# A nanobody against a DUF982 protein

Oily side chains and charged groups lie close together on this largely helical site, so a binder has to cover the first without stranding the second away from water. The target was a DUF982 domain-containing protein from the Brucella/Ochrobactrum group, possibly just one domain of it.

Target sequence: MEQVHWDDAVIIEIADGITQSVRTVADAENILLSQWNRFELNSLGAAIKACLLCSHDITSTEDARLAFQRAASTSGILV

Starting nanobody: DVQLQASGGGSVQAGGSLRLSCVASQNLDDFVLMGWYRQVPGSQRERVALILDDLTVYAGSVEGRFTISRDNAKNSIYLQMNNLKPEDSAVYYCRALGYGDYWGQGTQVTVSS

The predicted pose of the binder on its target:
């Protein structure tokens, strides 16, 4: 399996008035590592770890989704 | 102000070993992620190995051959590279992510057949 999907997209603001619908753990992982400065540091680290654990089949896709959503929420970019 | 100094690159024959070192100018506990990336000319940097707390993850192409480790007392991370292949030839960069995104200057690894 190339990607691990979650049922409900997490929608984030990536720039003024521009949103992104995030549906895979791989996309969330890339966002966290490349757009790191949009995130509060502790929730960033937690979300990266959750996504990597999921990508290596250790934890559930829902755990990764919730961690990513929480990071977006605490960082003020959740839509 | 964070500085990362990478070292340990060089030329080896296929099947050989090298150990890369990366020394940070501050305590490693200040970072949420550290790791190694590599880049061949004309390509994007690709992830090789990451370390977060007690979690280590590897690119599939290096798993079983490379080992990332951390020595907090020396503010250093390492990449032990065994059974090297010509495809491993690249500039290797260490990364530390915290309140900023910090990269070392790179160290060249060249593996000849």
């Amino acid at each position: 399996m190339e990607q691990v999907h979650w049922d409900d997209a997490v929608i984030i603001e990536i720039a003024d008035g521009i949103t992104q619908s995030v549906r895979t753990v791989a996309d969330a992982e890339n966002i966290l590592l490349s757009q790191w400065n949009r995130f509060e540091l502790n929730s960033l680290g937690a979300a990266i770890k959750a996504c990597l654990l999921c990508s290596h089949d250790i934890t559930s896709t829902e755990d990764a989704r919730l961690a990513f959503q929480r990071a977006a929420s605490t960082s003020g970019i959740l839509v | 102000d964070v500085q990362l100094q990478a070292s340990g690159g060089g030329s080896v024959q296929a099947g050989g070993s090298l150990r890369l070192s990366c020394v940070a100018s501050q305590n490693l506990d200040d970072f949420v992620l550290m790791g190694w990336y590599r880049q061949v000319p004309g390509s994007q940097r690709e992830r090789v190995a990451l370390i977060l707390d007690d979690l280590t993850v590897y690119a599939g192409s290096v798993e079983g051959r490379f080992t990332i480790s951390r020595d907090n007392a020396k503010n250093s991370i390492y990449l032990q590279m065994n059974n090297l292949k010509p495809e491993d030839s690249a500039v290797y960069y260490c990364r530390a992510l915290g309140y900023g995104d910090y990269w070392g200057q790179g160290t060249q690894v060249t593996v000849s057949s």

All structures and changes in binding described here were computed, and none was measured. Residues are numbered sequentially along each chain, not by an antibody scheme. Each mutant was built from the incumbent, the best design up to that point, and compared with it.

## CDR1 and CDR3 around target W36 and L41

The first mutant combined V32I in CDR1 with D101S in CDR3. V32 had rested on target L41 and G45, and D101 on target W36. The modelled interaction got stronger, and this mutant became the incumbent. I32 reached target L41 and L44, S101 stayed against W36, and framework R47 gained packing on target L33. Fuller hydrophobic contact or the loss of a charge beside the tryptophan may have helped.

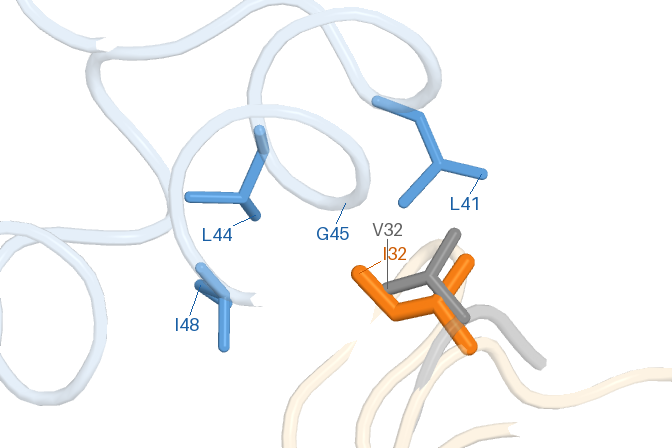
V32I near target L41, L44, G45 and I48, with the old side chain gray, the new one orange and target residues blue. Only one of the repeated predictions is pictured each time, with dashes for its possible hydrogen bonds; a bond that most other predictions lack is treated as absent in the text.

L97D and Y99W altered two CDR3 residues that lay on target W36 and L41, respectively. The modelled interaction became much weaker. The mutant could not be placed with confidence, so its contacts were unknown, though burying an aspartate on this oily patch would plausibly be costly.

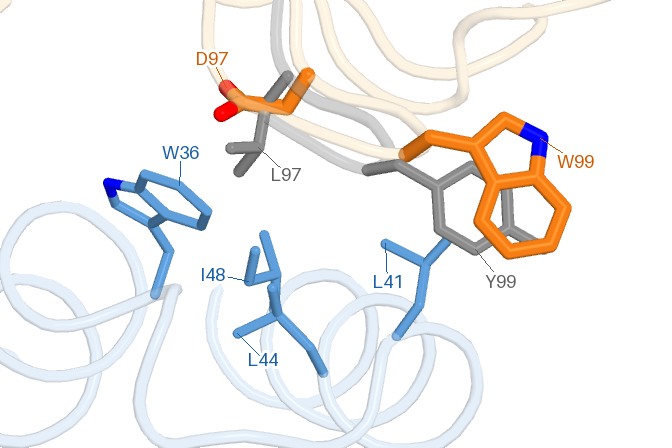
L97D and Y99W laid onto the earlier design's pose, near target W36, L41, L44 and I48.

## CDR2 around target K49 to L53

D53P and L55F replaced an aspartate salt-bridged to target K49 and a leucine touching target L52 and L53. Modelled binding was essentially unchanged, and the incumbent stayed. P53 made no lasting contact, while F55 spread over target K49, L52 and L53. Wider packing may have offset the lost charge pair.

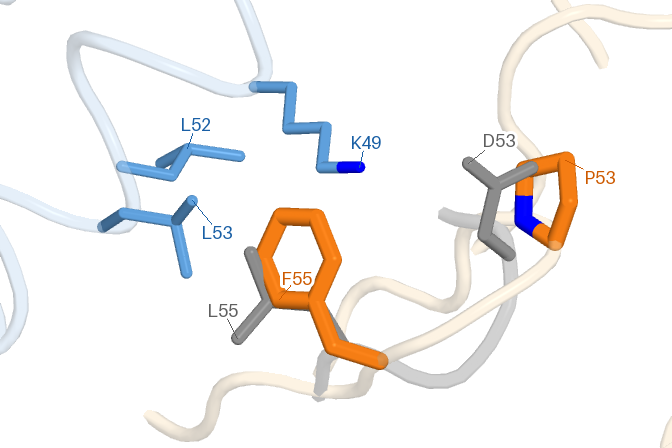
D53P and L55F beside target K49, L52 and L53.

L55F was then paired with S101D, changing the residues on target L52 and L53 and on target W36. This weakened the modelled interaction. F55 added target I58, and D101 kept its packing on W36 while hydrogen-bonding to it. More contacts did not mean a better design, perhaps because the returning charge was costly to shield from water.

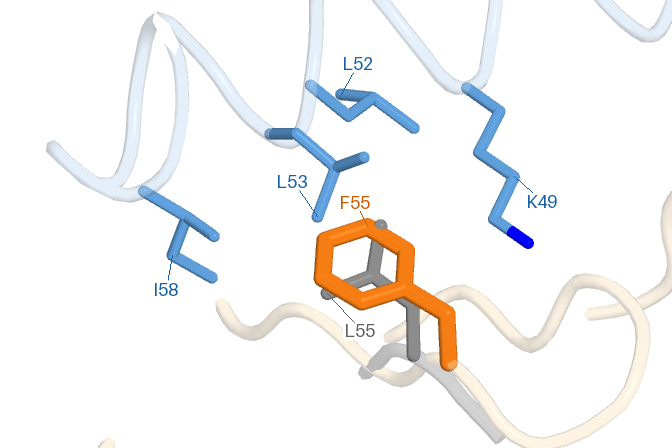
L55F with target K49, L52, L53 and I58.

L52V shortened a binder leucine lying on target I48 and K49, and G98A enlarged a glycine that grazed target L41. The modelled interaction held level, and neither swap was kept. V52 retained only K49, A98 still just brushed L41, and binder D53 gained packing on K49, possibly making up for the loss.

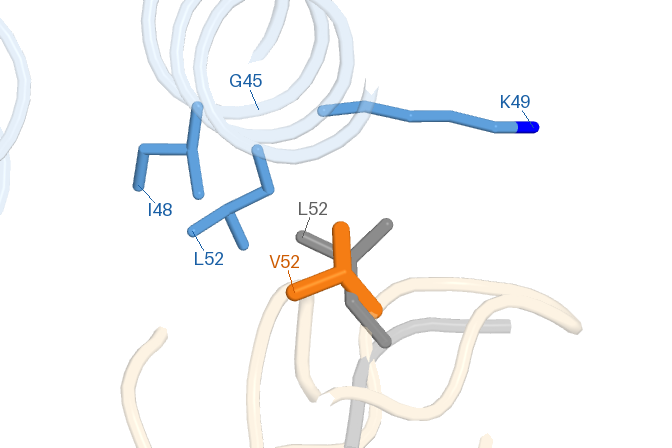
L52V near target G45, I48, K49 and L52.

## Across the three loops

I32V and S101W changed the isoleucine on target L41 and L44 and the serine on target W36. A much weaker modelled interaction followed. V32 traded L44 for target G45. W101 packed on target L33 and W36 and hydrogen-bonded to the L33 backbone, but binder R47 and R95 both lost their contacts with that leucine. The bulky ring may have displaced them.

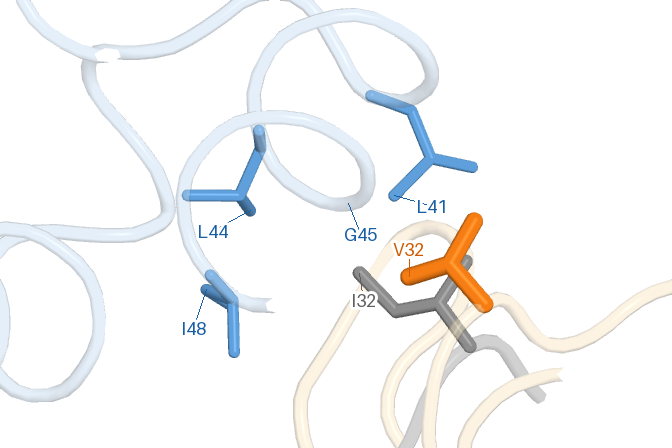
I32V beside target L41, L44, G45 and I48.

M34V changed a CDR1 residue with no consistent target contact, and V57S a CDR2 residue touching target L52 and H56. The modelled interaction strengthened, making this the new incumbent. V34 also stayed out of contact, S57 kept only L52, and binder L33 gained packing on target I48. These contacts did not clearly explain the gain or assign it to either swap.

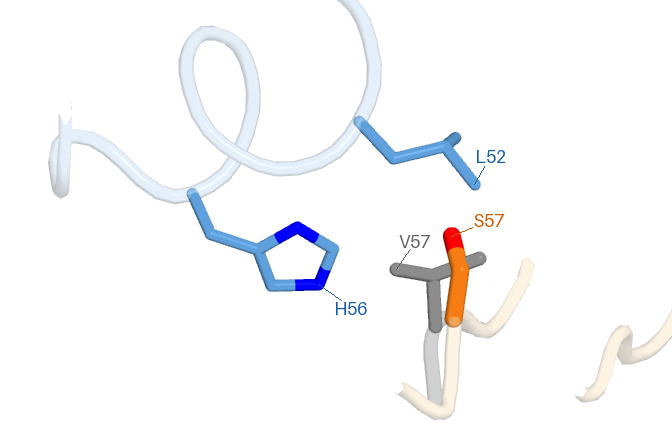
V57S with target L52 and H56.

L97K, made alone, put a lysine in place of the leucine on target W36. The modelled interaction weakened sharply. K97 hydrogen-bonded to the backbone of target S34 instead of covering W36. Binder S101 also left W36, and binder R47 lost a hydrogen bond to target N30. The charged tip probably sought a polar partner, leaving the tryptophan uncovered.

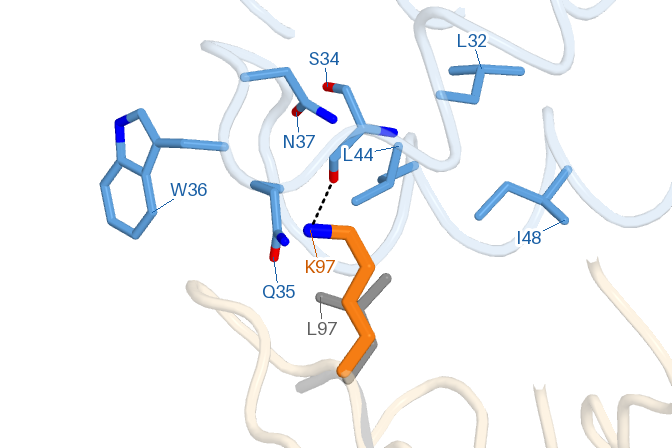
L97K among target residues including S34, W36, L44 and I48.

G98L and Y99F both lay at target L41, which the glycine had skimmed and the tyrosine had packed against. Together they made the modelled interaction far weaker. L98 still hardly reached L41 and F99 kept the packing, but binder I32 lost target L44 and binder S57 lost target L52. Added bulk at 98 may have shifted the binder, although the missing hydroxyl could also have mattered.

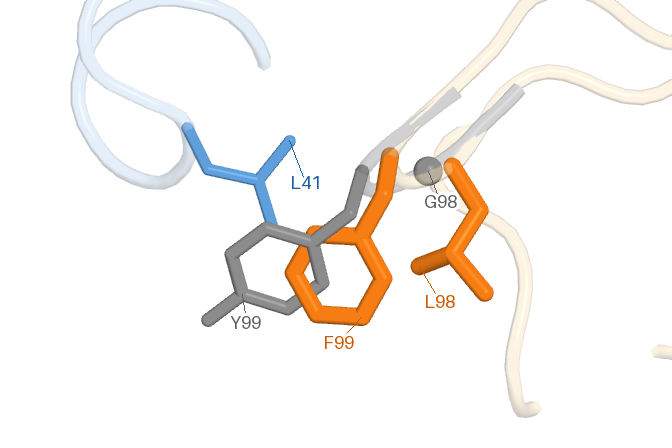
G98L and Y99F next to target L41.

D53W and G100Y placed aromatic rings where an aspartate had paired with target K49 and a glycine had brushed target W36. The modelled interaction got weaker. W53 lay on target G45, A46 and K49, and Y100 on W36. The salt bridge was gone, and binder I32, L33 and R47 each lost a contact, suggesting that the rings gained surface at the expense of the existing fit.

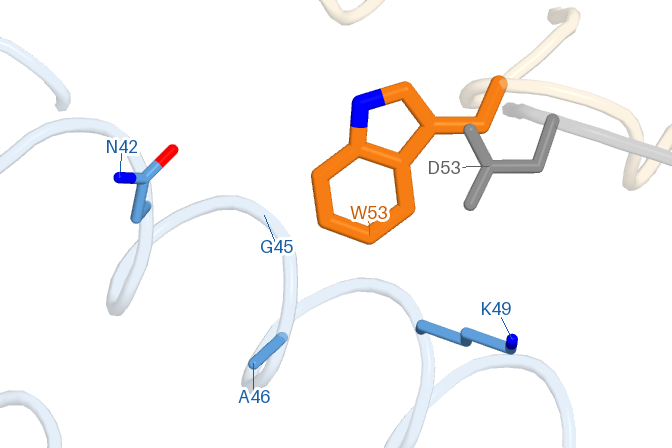
D53W near target N42, G45, A46 and K49.

Another mutant joined L55Y, at the leucine on target L52 and L53, with G98L, at the glycine skimming target L41. Modelled binding dropped steeply. Y55 gave up L52 for target I58, and L98 added no real packing. As in the earlier G98L mutant, binder I32 lost target L44 and binder S57 lost target L52, hinting that leucine at 98 disturbed the pose.

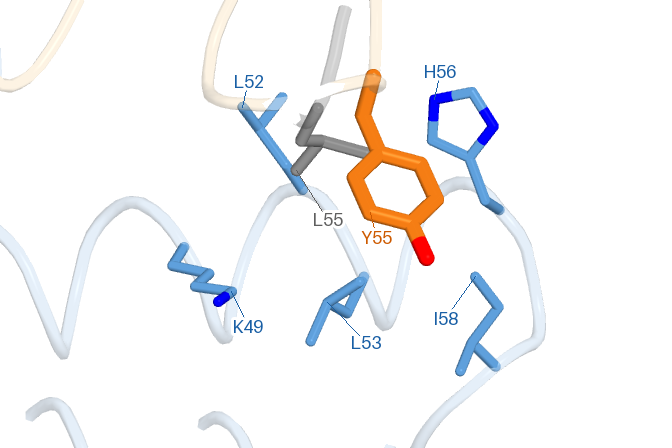
L55Y with target K49, L52, L53, H56 and I58.

L97H and G100S changed two residues at target W36, one packed against it and one scarcely in reach. The result was a far weaker modelled interaction. H97 touched target W36 and L44 and S100 met W36, while binder R47 lost its bond to target N30. A polar ring may have suited this hydrophobic spot poorly despite reaching it.

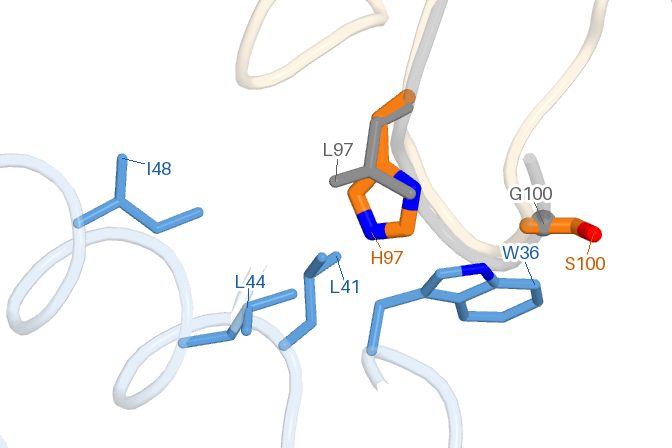
L97H and G100S near target W36, L41, L44 and I48.

I32Y alone replaced the isoleucine on target L41 and L44. It weakened the modelled interaction greatly. Y32 touched target L41 and G45 but missed L44, and the bond from binder R47 to target N30 disappeared. The long, flat ring probably fitted less well than a compact branched chain.

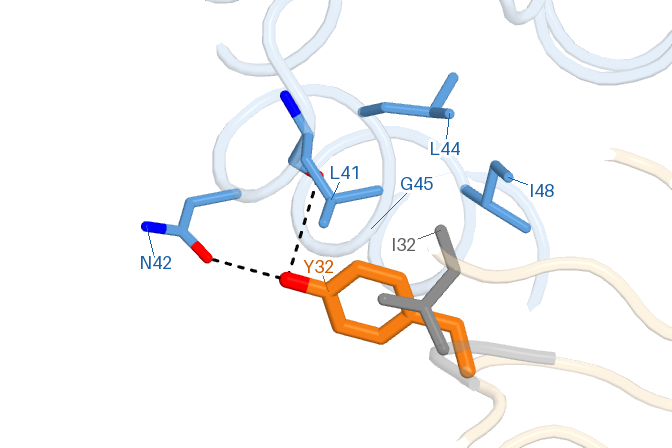
I32Y beside target L41, N42, L44, G45 and I48.

## The far end of CDR2 and the tip of CDR3

S57R lengthened a serine that had touched only target L52. The modelled interaction grew stronger, and the mutant took over as incumbent. R57 formed salt bridges with target E2 and E29 and packed on target E29, L52 and S55, while binder I32, R47 and L52 gained packing. Arginine likely suited the spot because its stem could cover the leucine while its charge reached two glutamates.

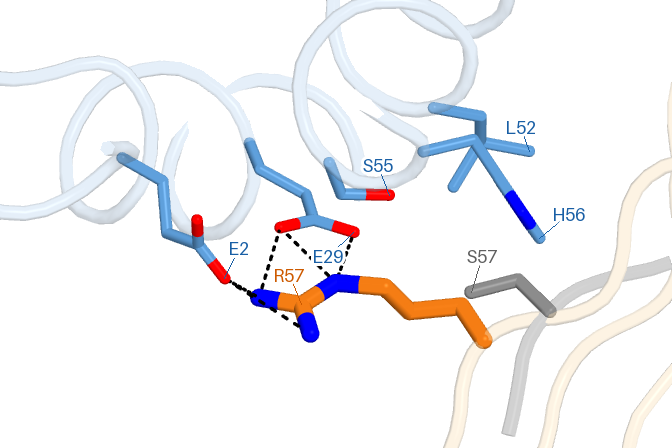
S57R with target E2, E29, L52, S55 and H56.

L55Y was tested by itself, replacing a leucine that now touched target K49, L52 and L53. The modelled interaction came out weaker. Y55 kept L53 but moved toward target H56 and I58, apparently a poor exchange for K49 and L52.

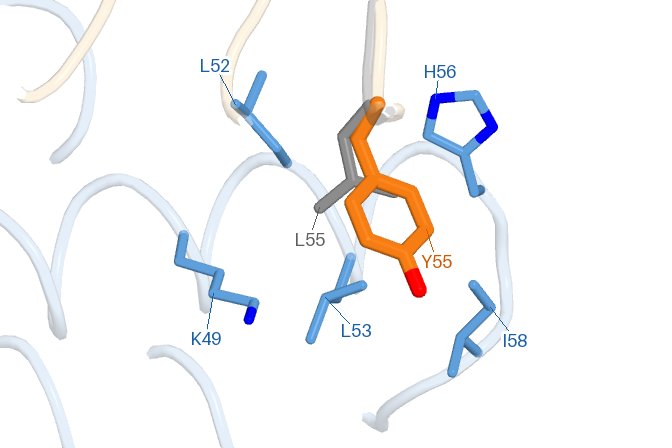
L55Y near target K49, L52, L53, H56 and I58.

L97H and Y99G replaced the residues covering target W36 and L41. Modelled binding was much weaker. H97 stayed on W36, but G99 made only glancing contact with L41. The salt bridges from binder R47 to target E29 and binder R57 to target E2 also broke, suggesting that a looser CDR3 unsettled the wider interface.

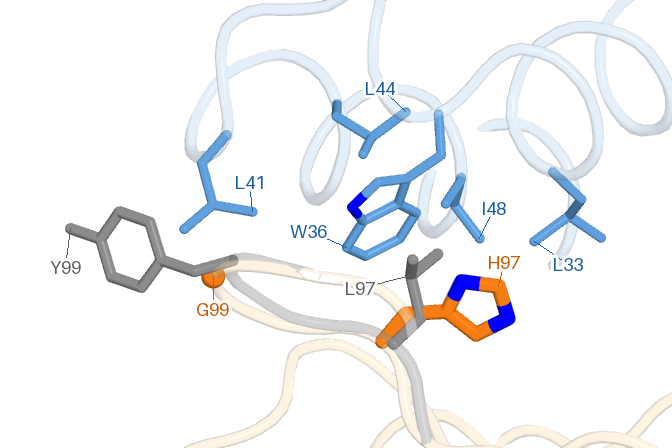
L97H and Y99G with target L33, W36, L41, L44 and I48.

R57V and Y99P replaced the arginine bridging target E2 and E29 and the tyrosine on target L41. The modelled interaction weakened severely. V57 touched target L52 and H56 but could form no salt bridge. P99 still met L41, while binder I32, L33 and L50 each lost a contact. Both the lost charge and proline's constraint on the loop may have contributed.

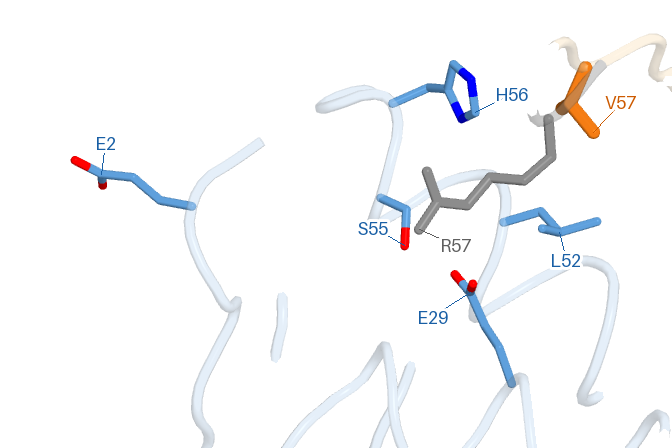
R57V beside target E2, E29, L52, S55 and H56.

## The resulting design

The best design was the S57R mutant, which differed from the start by V32I, M34V, V57R and D101S. Its modelled interaction was far stronger than the starting nanobody's, and its interface was predicted with confidence.

Final nanobody: DVQLQASGGGSVQAGGSLRLSCVASQNLDDFILVGWYRQVPGSQRERVALILDDLTRYAGSVEGRFTISRDNAKNSIYLQMNNLKPEDSAVYYCRALGYGSYWGQGTQVTVSS

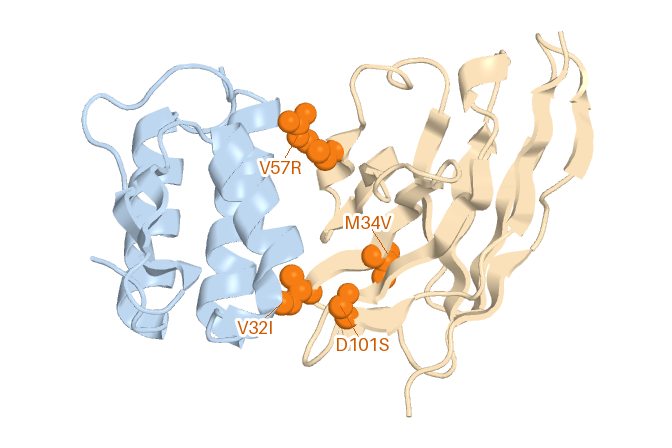
The whole final complex, with the target pale blue, the binder pale orange and side chains that differ from the start as orange spheres.

## What the target wants

The predictions favor a close hydrophobic fit over target W36, L41 and L44, supplied by binder L97, Y99 and I32, with a small neutral serine at 101. In CDR2 they favor leucine over tyrosine at 55, covering target K49, L52 and L53, and arginine at 57, reaching target E2 and E29. Framework R47 also pairs with target E29, and binder R95 bonds to the backbone of target L33, though neither was varied. Binder D53 pairs with target K49, but one mutant lost that bridge without a net predicted cost.

The predictions argue against lysine at 97 and tyrosine at 32 or 55, each tested alone. Evidence from paired swaps also cautions against aspartate or histidine at 97, replacing Y99, and bulky side chains at 98, 100 or 101. New contacts often failed to pay off when established ones were lost.